Tuning a minibinder against a CYTH domain protein

The starting design is an 80-residue minibinder that lays one strand and two helices against a CYTH domain-containing protein from Alphaproteobacteria.

Target sequence: MEIERKFLVKDDSWKSEILKSEKILQFYLTDENQTPTLRLRLKEATGILTIKYPSTSSSILIREEFEYEIPVKDVLAQQKSAKGQAIQKTRHHVSGPGNLVWEVDVFESPKAGLVLAEIELNNADDRIILPKWVGEEVTSDAAYSNIKMAFLDSKPT

Starting binder: RIVKRKKGPLNSPSDLIKVLENIAKNLKKHGEESAAKIFEKFAKLVKKRPTPEDLEKLAKEVSDNNSDLLKILIRIALKQ

In silico complex, binder last:
Amino acid sequence: MEIERKFLVKDDSWKSEILKSEKILQFYLTDENQTPTLRLRLKEATGILTIKYPSTSSSILIREEFEYEIPVKDVLAQQKSAKGQAIQKTRHHVSGPGNLVWEVDVFESPKAGLVLAEIELNNADDRIILPKWVGEEVTSDAAYSNIKMAFLDSKPT
Amino acid sequence: RIVKRKKGPLNSPSDLIKVLENIAKNLKKHGEESAAKIFEKFAKLVKKRPTPEDLEKLAKEVSDNNSDLLKILIRIALKQ
């Protein structure tokens, strides 16, 4: 089981701690409200299929996700079937306190210039030292979810 | 947020069979039994070297959001 936490970024000092960077193109094959969610991602030279199921009635806190490596050409062949907008971003793997590796995503589209930091933990009780460049936690803020960003133009509220 | 994540390659027929069986198992957990049967049938077809026609018939049996997943996996099966 993995715990995901998401943060805004205060400044750009994280750039001095980059371990590697990879370009990401991703898009959804399902509409915003459909479940399970089907997402395709091209991460450098790797294609990824992600299937996200909602929480079951027996456990509202737990979501099941399945990630499979698929051929890049199958990702590209499905691009015409995309729902919503494709997301283009660069993911930087950034060294942080406690030998933790942060994923810092710099968005090209939509929301060009948005920077989000994520950390995956093995345990909800893990104490972490936040890097100085980490800002407000937005883990529960749907406005910063990939799916909401992919469907920004579908319904203004 | 707590996430149960399963990862695996899709490089061989045996890998594809495992993926299809995992999808079917998960669909049953979420009450999607008719869709689960489709993915079980797909796994059985992969075991016996399906023709493109066998896979086309299978694709016609699904009409919801699982149909796109099925089409992707059928394309992968045809390359193996």
């Amino acid at each position: 089981m993995e715990i995901e936490r998401k943060f805004l970024v205060k400044d750009d000092s994280w750039k001095s701690e980059i371990l590697k960077s990879e370009k990401i193109l991703q898009f959804y094959l399902t509409d915003e409200n459909q479940t399970p969610t089907l997402r395709l991602r091209l991460k450098e030279a790797t294609g990824i299929l992600t299937i996200k199921y909602p929480s079951t009635s027996s456990s509202i806190l737990i979501r099941e996700e399945f990630e499979y490596e698929i051929p890049v050409k199958d990702v590209l062949a499905q691009q015409k079937s995309a729902k919503g907008q494709a997301i283009q971003k660069t993911r930087h793997h950034v060294s942080g306190p406690g030998n933790l590796v942060w994923e810092v995503d710099v968005f090209e589209s939509p929301k060009a210039g948005l920077v989000l930091a994520e950390i995956e933990l093995n345990n909800a009780d893990d104490r972490i030292i936040l890097p100085k460049w980490v800002g407000e936690e937005v883990t529960s803020d749907a406005a910063y979810s990939n799916i909401k960003m992919a469907f920004l133009d579908s319904k203004p509220t | 947020r707590i996430v149960k994540r399963k990862k695996g390659p899709l490089n061989s027929p045996s890998d594809l069979i495992k993926v299809l069986e995992n999808i079917a198992k998960n669909l049953k957990k979420h009450g999607e039994e008719s869709a689960a049967k489709i993915f079980e049938k797909f796994a059985k077809l992969v075991k016996k070297r399906p023709t493109p026609e066998d896979l086309e018939k299978l694709a016609k049996e699904v009409s919801d959001n699982n149909s796109d997943l099925l089409k992707i996996l059928i394309r992968i099966a045809l390359k193996q």

The binder's opening strand pairs with the target strand running through R63, E65 and E67, and binder R5 reaches an acidic cluster of target E2, E4, E65 and E120. The first and fourth helices cover a largely nonpolar target face that includes L38, I51 and Y53. Every structure and outcome here is computed, with nothing measured in a lab. Each mutant is made from the current lead, the best binder design so far, and compared with it.

Binder I2 touches target M1, I3 and I62, while binder L10 rests on target Y68. With I to A at position 2 and L to R at position 10, does the binder hold on as well as before? No, it is predicted to hold less well. No reliable pose emerges, so neither substitution can be singled out.

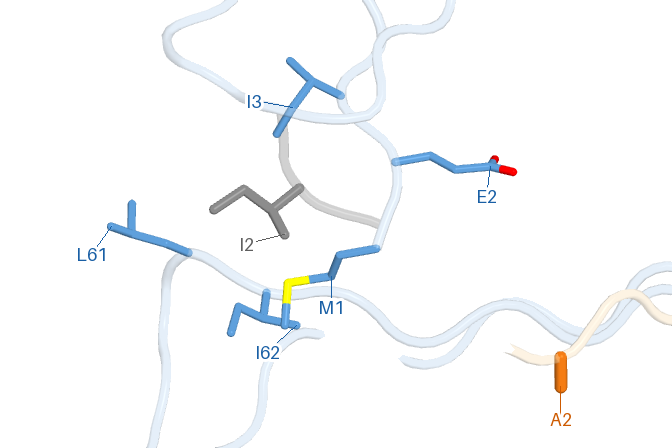
I to A at position 2, overlaid on the earlier pose, with the old side chain gray, the new one orange and target M1, I3 and I62 blue. Only one of the repeated predictions is pictured each time, with dashes for its possible hydrogen bonds; the text counts only contacts that most of the models share.

Binder R5 forms salt bridges with the acidic cluster, and binder N65 hydrogen-bonds to the backbone of target T35. How do R to K at position 5 and N to T at position 65 alter the interaction? They leave the predicted interaction about the same, and the current lead stays. Lysine still bridges to target E2, E4 and E120, suggesting that either positive side chain can serve.

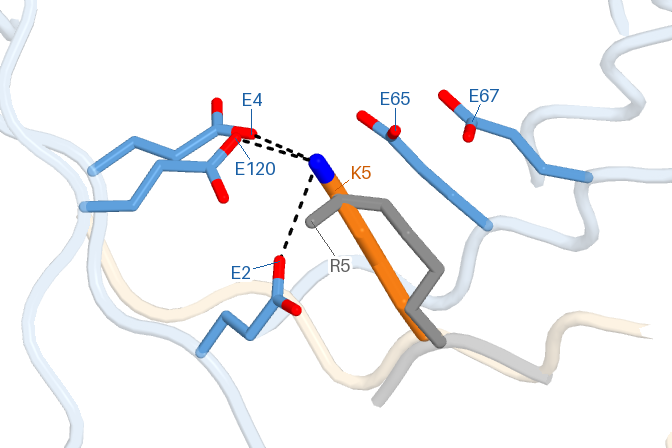
R to K at position 5, among target E2, E4, E65 and E120.

Binder N26 contacts target Y53, E64 and F66, binder D68 meets target L29, and binder L69 covers target L38, L49 and I51. Is there any binding benefit from N to K at position 26, D to A at position 68 and L to Q at position 69? None, they are a predicted liability. The pose is uncertain, though polar glutamine may suit that greasy patch poorly.

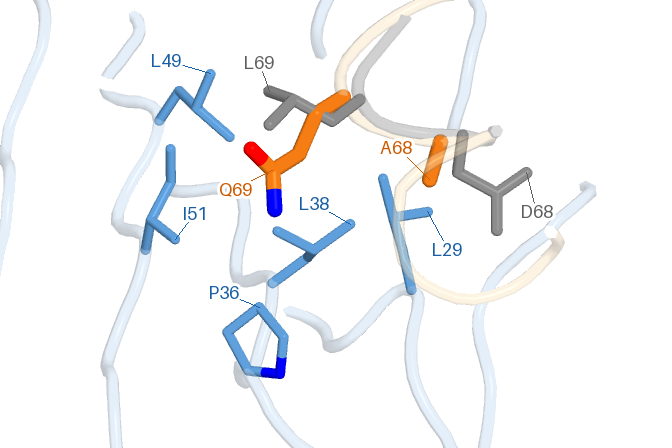
L to Q at position 69 and D to A at position 68, overlaid on the earlier pose near target L29, L38 and L49.

Binder N22 grazes target Y68, binder H30 lies against target Y53 and T56, and binder I72 touches target L29, L40 and Q78. Does the binder hold on as well with N to D at position 22, H to R at position 30 and I to T at position 72? Yes, and far better in the prediction, making this the current lead. Binder D22 hydrogen-bonds to target Y68, and binder T72 meets target L29 and L38. Binder R30 adds a salt bridge to target E64 and a hydrogen bond to the backbone of target P54. Arginine's reach and charge plausibly help, though its share cannot be separated. The pose also shifts, sliding the binder strand by one residue so that its K4 faces the acidic cluster.

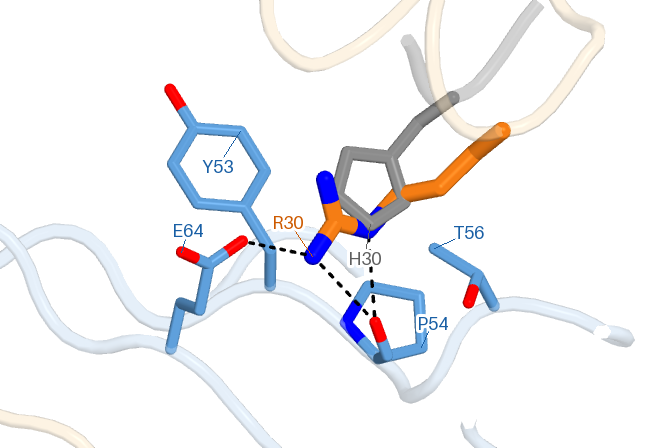
H to R at position 30, with target Y53, P54, T56 and E64.

Binder K7 now lies on target F66 and Y68 and pairs with the backbone of E67 between them, while binder Q80 has no lasting contact. What do K to E at position 7 and Q to W at position 80 do to the interaction? The predicted interaction is greatly diminished. Glutamate keeps lysine's contacts, and tryptophan only brushes target D74. The contacts explain little, but negative charge beside an acidic target strand may be costly.

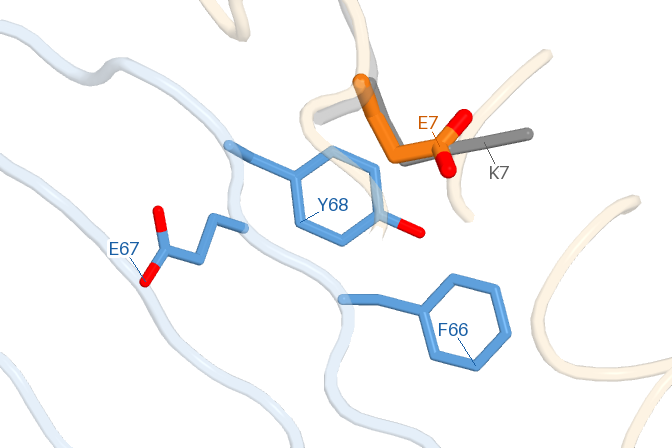
K to E at position 7, beside target F66, E67 and Y68.

Binder V3 sits against target M1 and I62, binder N65 against target Q34, and binder I76 against target L40 and Q78. Does binding gain from V to F at position 3, N to K at position 65 and I to S at position 76? No, they are a large predicted liability. Without a dependable pose, crowding by phenylalanine and lost nonpolar contact at serine remain guesses.

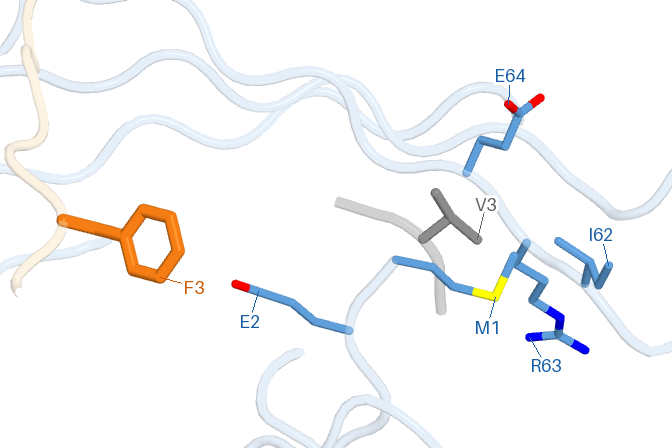
V to F at position 3, overlaid on the earlier pose near target M1 and I62.

Binder V3 also pairs with the backbone of target R63 and E65, and binder N65 makes a backbone hydrogen bond to target Q34. Is the hold as good with V to T at position 3 and N to A at position 65? No, it is predicted to be weaker. Those bonds survive, but threonine loses valine's packing against target M1 and I62, perhaps because its hydroxyl fits nonpolar neighbours poorly.

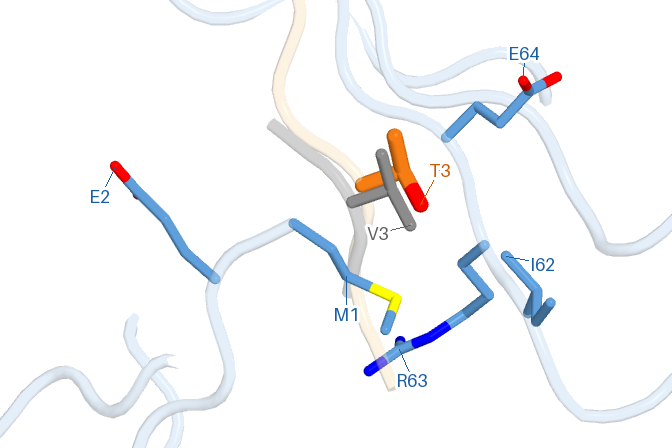
V to T at position 3, near target M1, I62 and R63.

Binder I23 touches target I51, and binder L69 touches target P36 and L38. How do I to L at position 23 and L to I at position 69 affect the interaction? The predicted interaction is enhanced, and this mutant becomes the current lead. Binder I69 keeps the same partners, while binder L23 and L27 both gain contact with target Y53. The pair probably improves the fit by changing shape while staying nonpolar.

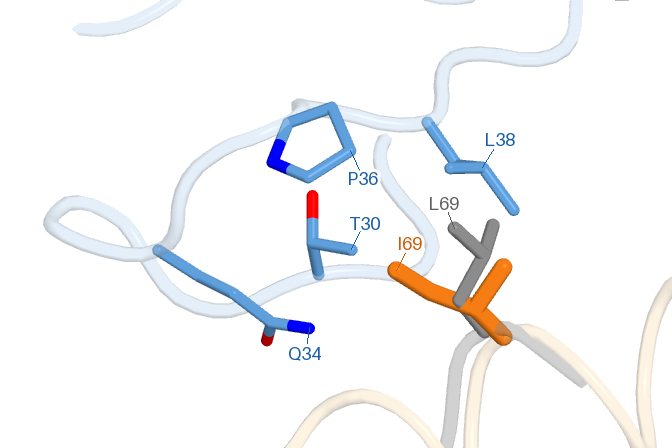
L to I at position 69, near target T30, P36 and L38.

Binder K6 scarcely reaches target E67, while binder L23 nestles against target I51 and Y53. Is there any benefit from K to E at position 6 and L to Y at position 23? None, predicted binding is far worse. The pose shifts, and tyrosine ends up at target T30 and P36. Its ring may be too bulky for leucine's place, and the acidic target strand may repel glutamate.

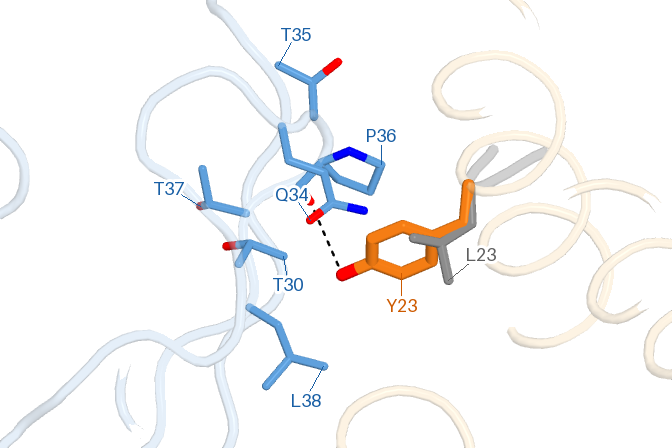
L to Y at position 23, near target T30 and P36, with the old binder overlaid on the new pose.

Binder I2 leans on target E65, and binder K4 bridges to target E4 and E120. Does the binder hold as well after I to A at position 2 and K to I at position 4? Yes, it is predicted to hold even better, and this becomes the current lead. Both new residues contact target M1 and I62, and the strand regains its starting alignment, returning binder R5 to the acidic cluster. Isoleucine may favor this alignment by seeking nonpolar neighbours. The same alanine appears in the first mutant, so a combined result need not describe each substitution.

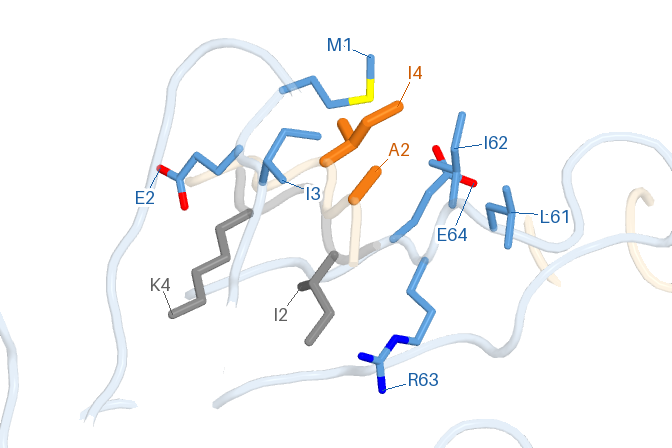
I to A at position 2 and K to I at position 4, with target M1, I62 and R63.

Binder V3 now pairs with the backbone of target E2 and touches target E4 and E65, while binder N11 has no regular partner. How do V to T at position 3 and N to I at position 11 change the interaction? The modelled interaction is sharply diminished. In a shifted pose, threonine hardly meets the target and isoleucine settles on target Y68. Either substitution could be unseating the strand.

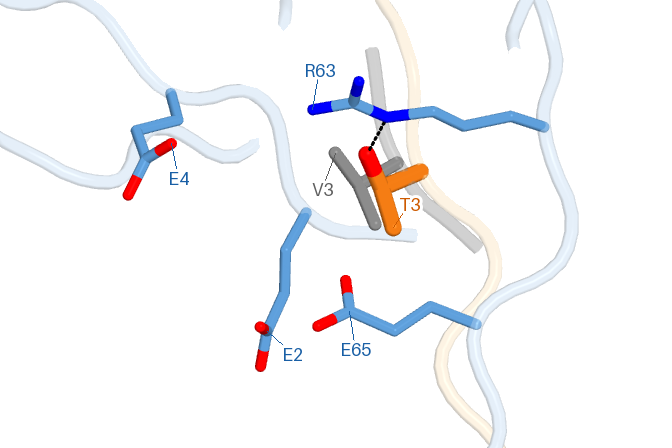
V to T at position 3, near target E2, E4, R63 and E65.

Neither N11 nor Q80 of the binder has a steady target contact. Does binding benefit from N to I at position 11 with Q to N at position 80? No, the pair is a large predicted liability. The pose shifts and isoleucine again takes target Y68, which binder L10 and V19 lose, while binder N80 stays free. The repeat suggests that a greasy residue at position 11 competes for that tyrosine.

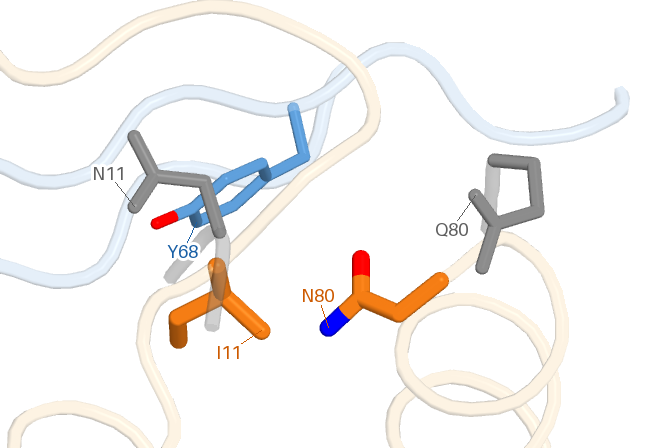
N to I at position 11 and Q to N at position 80, with target Y68 and the old binder overlaid on the new pose.

Binder R1 pairs with the backbone of target E4 and lies against target R63 despite their like charges, and binder L10 rests on target Y68. Is the hold preserved with R to S at position 1 and L to R at position 10? No, it is predicted to be far weaker. In a different pose, serine bonds to target S140 and arginine lies on target F66. Both mutants with arginine at position 10 fare worse, which suggests that leucine suits the tyrosine ring better.

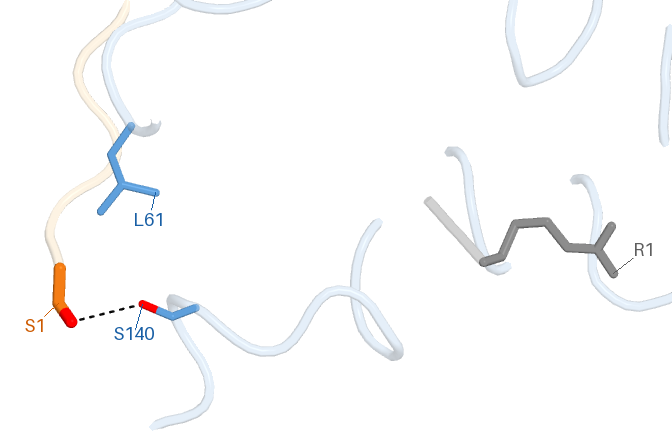
R to S at position 1, near target L61 and S140, with the old binder overlaid on the new pose.

Binder K29 and R30 both bridge to target E64, and the arginine also contacts target Y53, P54 and T56. How do K to T at position 29 and R to S at position 30 alter the interaction? The computed interaction is greatly diminished. The salt bridges vanish and the pose shifts, probably because short, neutral side chains cannot anchor this end of the helix.

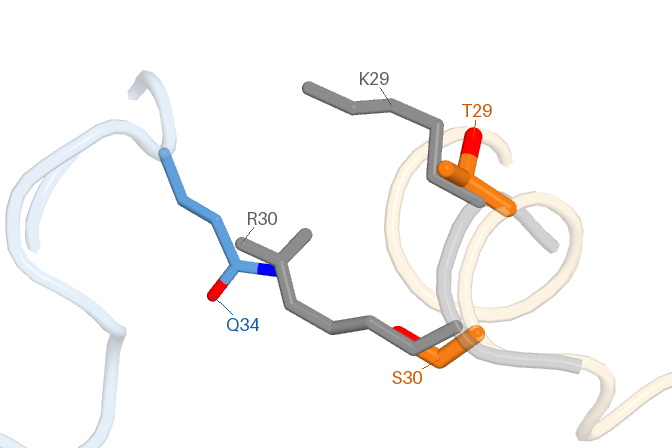
R to S at position 30 and K to T at position 29, with target Q34 and the old binder overlaid on the new pose.

Binder P9 only skims target Y68, and binder Q80 has no settled partner. Is anything gained from P to K at position 9 and Q to N at position 80? No, predicted binding is worse. The new residues make only glancing contacts, and binder L10 leaves target Y68. Proline's rigidity may help position that neighbouring leucine.

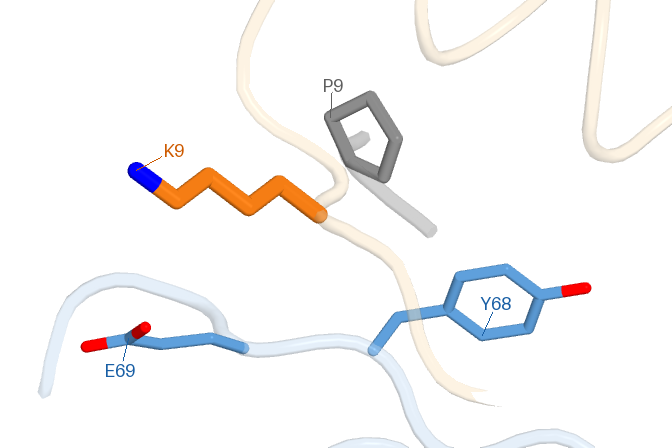
P to K at position 9, beside target Y68 and E69.

Binder K29 bridges to target E64, and binder I69 fits against target T30, P36 and L38. Does the binder hold on as well with K to R at position 29 and I to T at position 69? No, it is expected to hold less well. Arginine keeps the bridge, but threonine retains only target L38, so lost nonpolar packing seems the likelier cause.

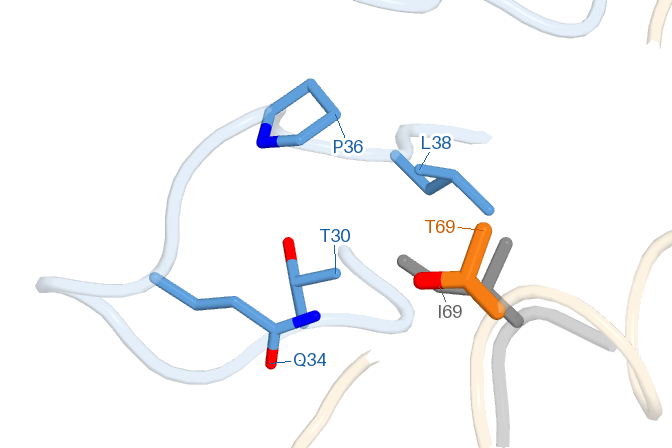
I to T at position 69, near target T30, P36 and L38.

Binder R1 contacts target E4 and R63, while binder K7 now just brushes target E67. What do R to W at position 1 and K to N at position 7 do to the interaction? The predicted interaction is much diminished. Tryptophan lies on target I3 and A124, asparagine meets target E67 and Y68, and binder V3 takes over from binder A2 at target M1 and I62. The strand appears to slip into a less favorable alignment.

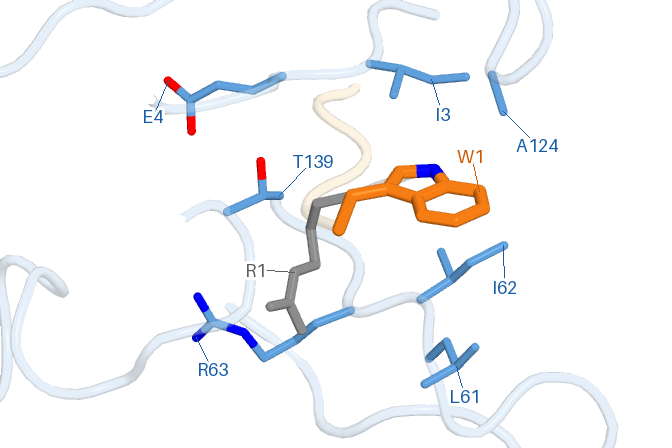
R to W at position 1, with target I3, L61, R63 and A124.

Binder R5 engages the whole acidic cluster, whereas binder K7 hardly meets target E67. Is there any binding benefit from R to Q at position 5 and K to F at position 7? None, they are a major predicted liability. The pose shifts, and both new residues lie against target F66. Unlike the lysine tried earlier, glutamine has no charge, which probably releases the strand from the cluster.

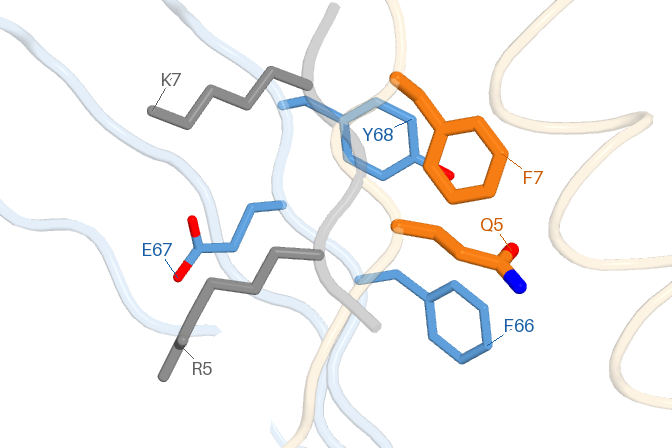
R to Q at position 5 and K to F at position 7, near target F66, E67 and Y68, with the old binder overlaid on the new pose.

The best design overall carries A2, I4, D22, L23, R30, I69 and T72. Its interface is modelled with confidence, and its predicted binding is far better than that of the starting design.

Final binder: RAVIRKKGPLNSPSDLIKVLEDLAKNLKKRGEESAAKIFEKFAKLVKKRPTPEDLEKLAKEVSDNNSDILKTLIRIALKQ

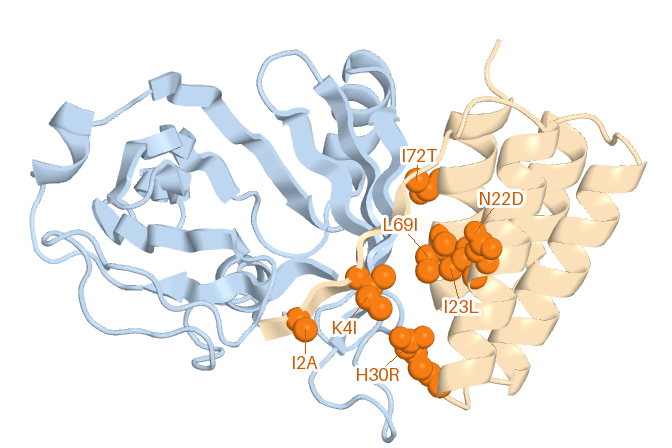
The final complex, with the target pale blue, the binder pale orange and side chains that differ from the start as orange spheres.

Against this target, the predictions favor a well-aligned binder strand, with alanine at position 2 and isoleucine at 4 against target M1 and I62, valine at 3, and a positive side chain at 5 for the acidic cluster. In the loop, they favor proline at 9 and leucine at 10 beside target Y68. On the helices, they favor leucine at 23 against target I51 and Y53, isoleucine at 69 against target P36 and L38, and long, positive side chains at 29 and 30 for target E64.

The cautions are inferred from combined substitutions. The predictions disfavor acidic residues at binder positions 6 and 7, polar ones at 3 and 69, and neutral ones at 5, 29 and 30. They also weigh against bulky rings at 1, 3 and 23, arginine at 10 and a greasy side chain at 11.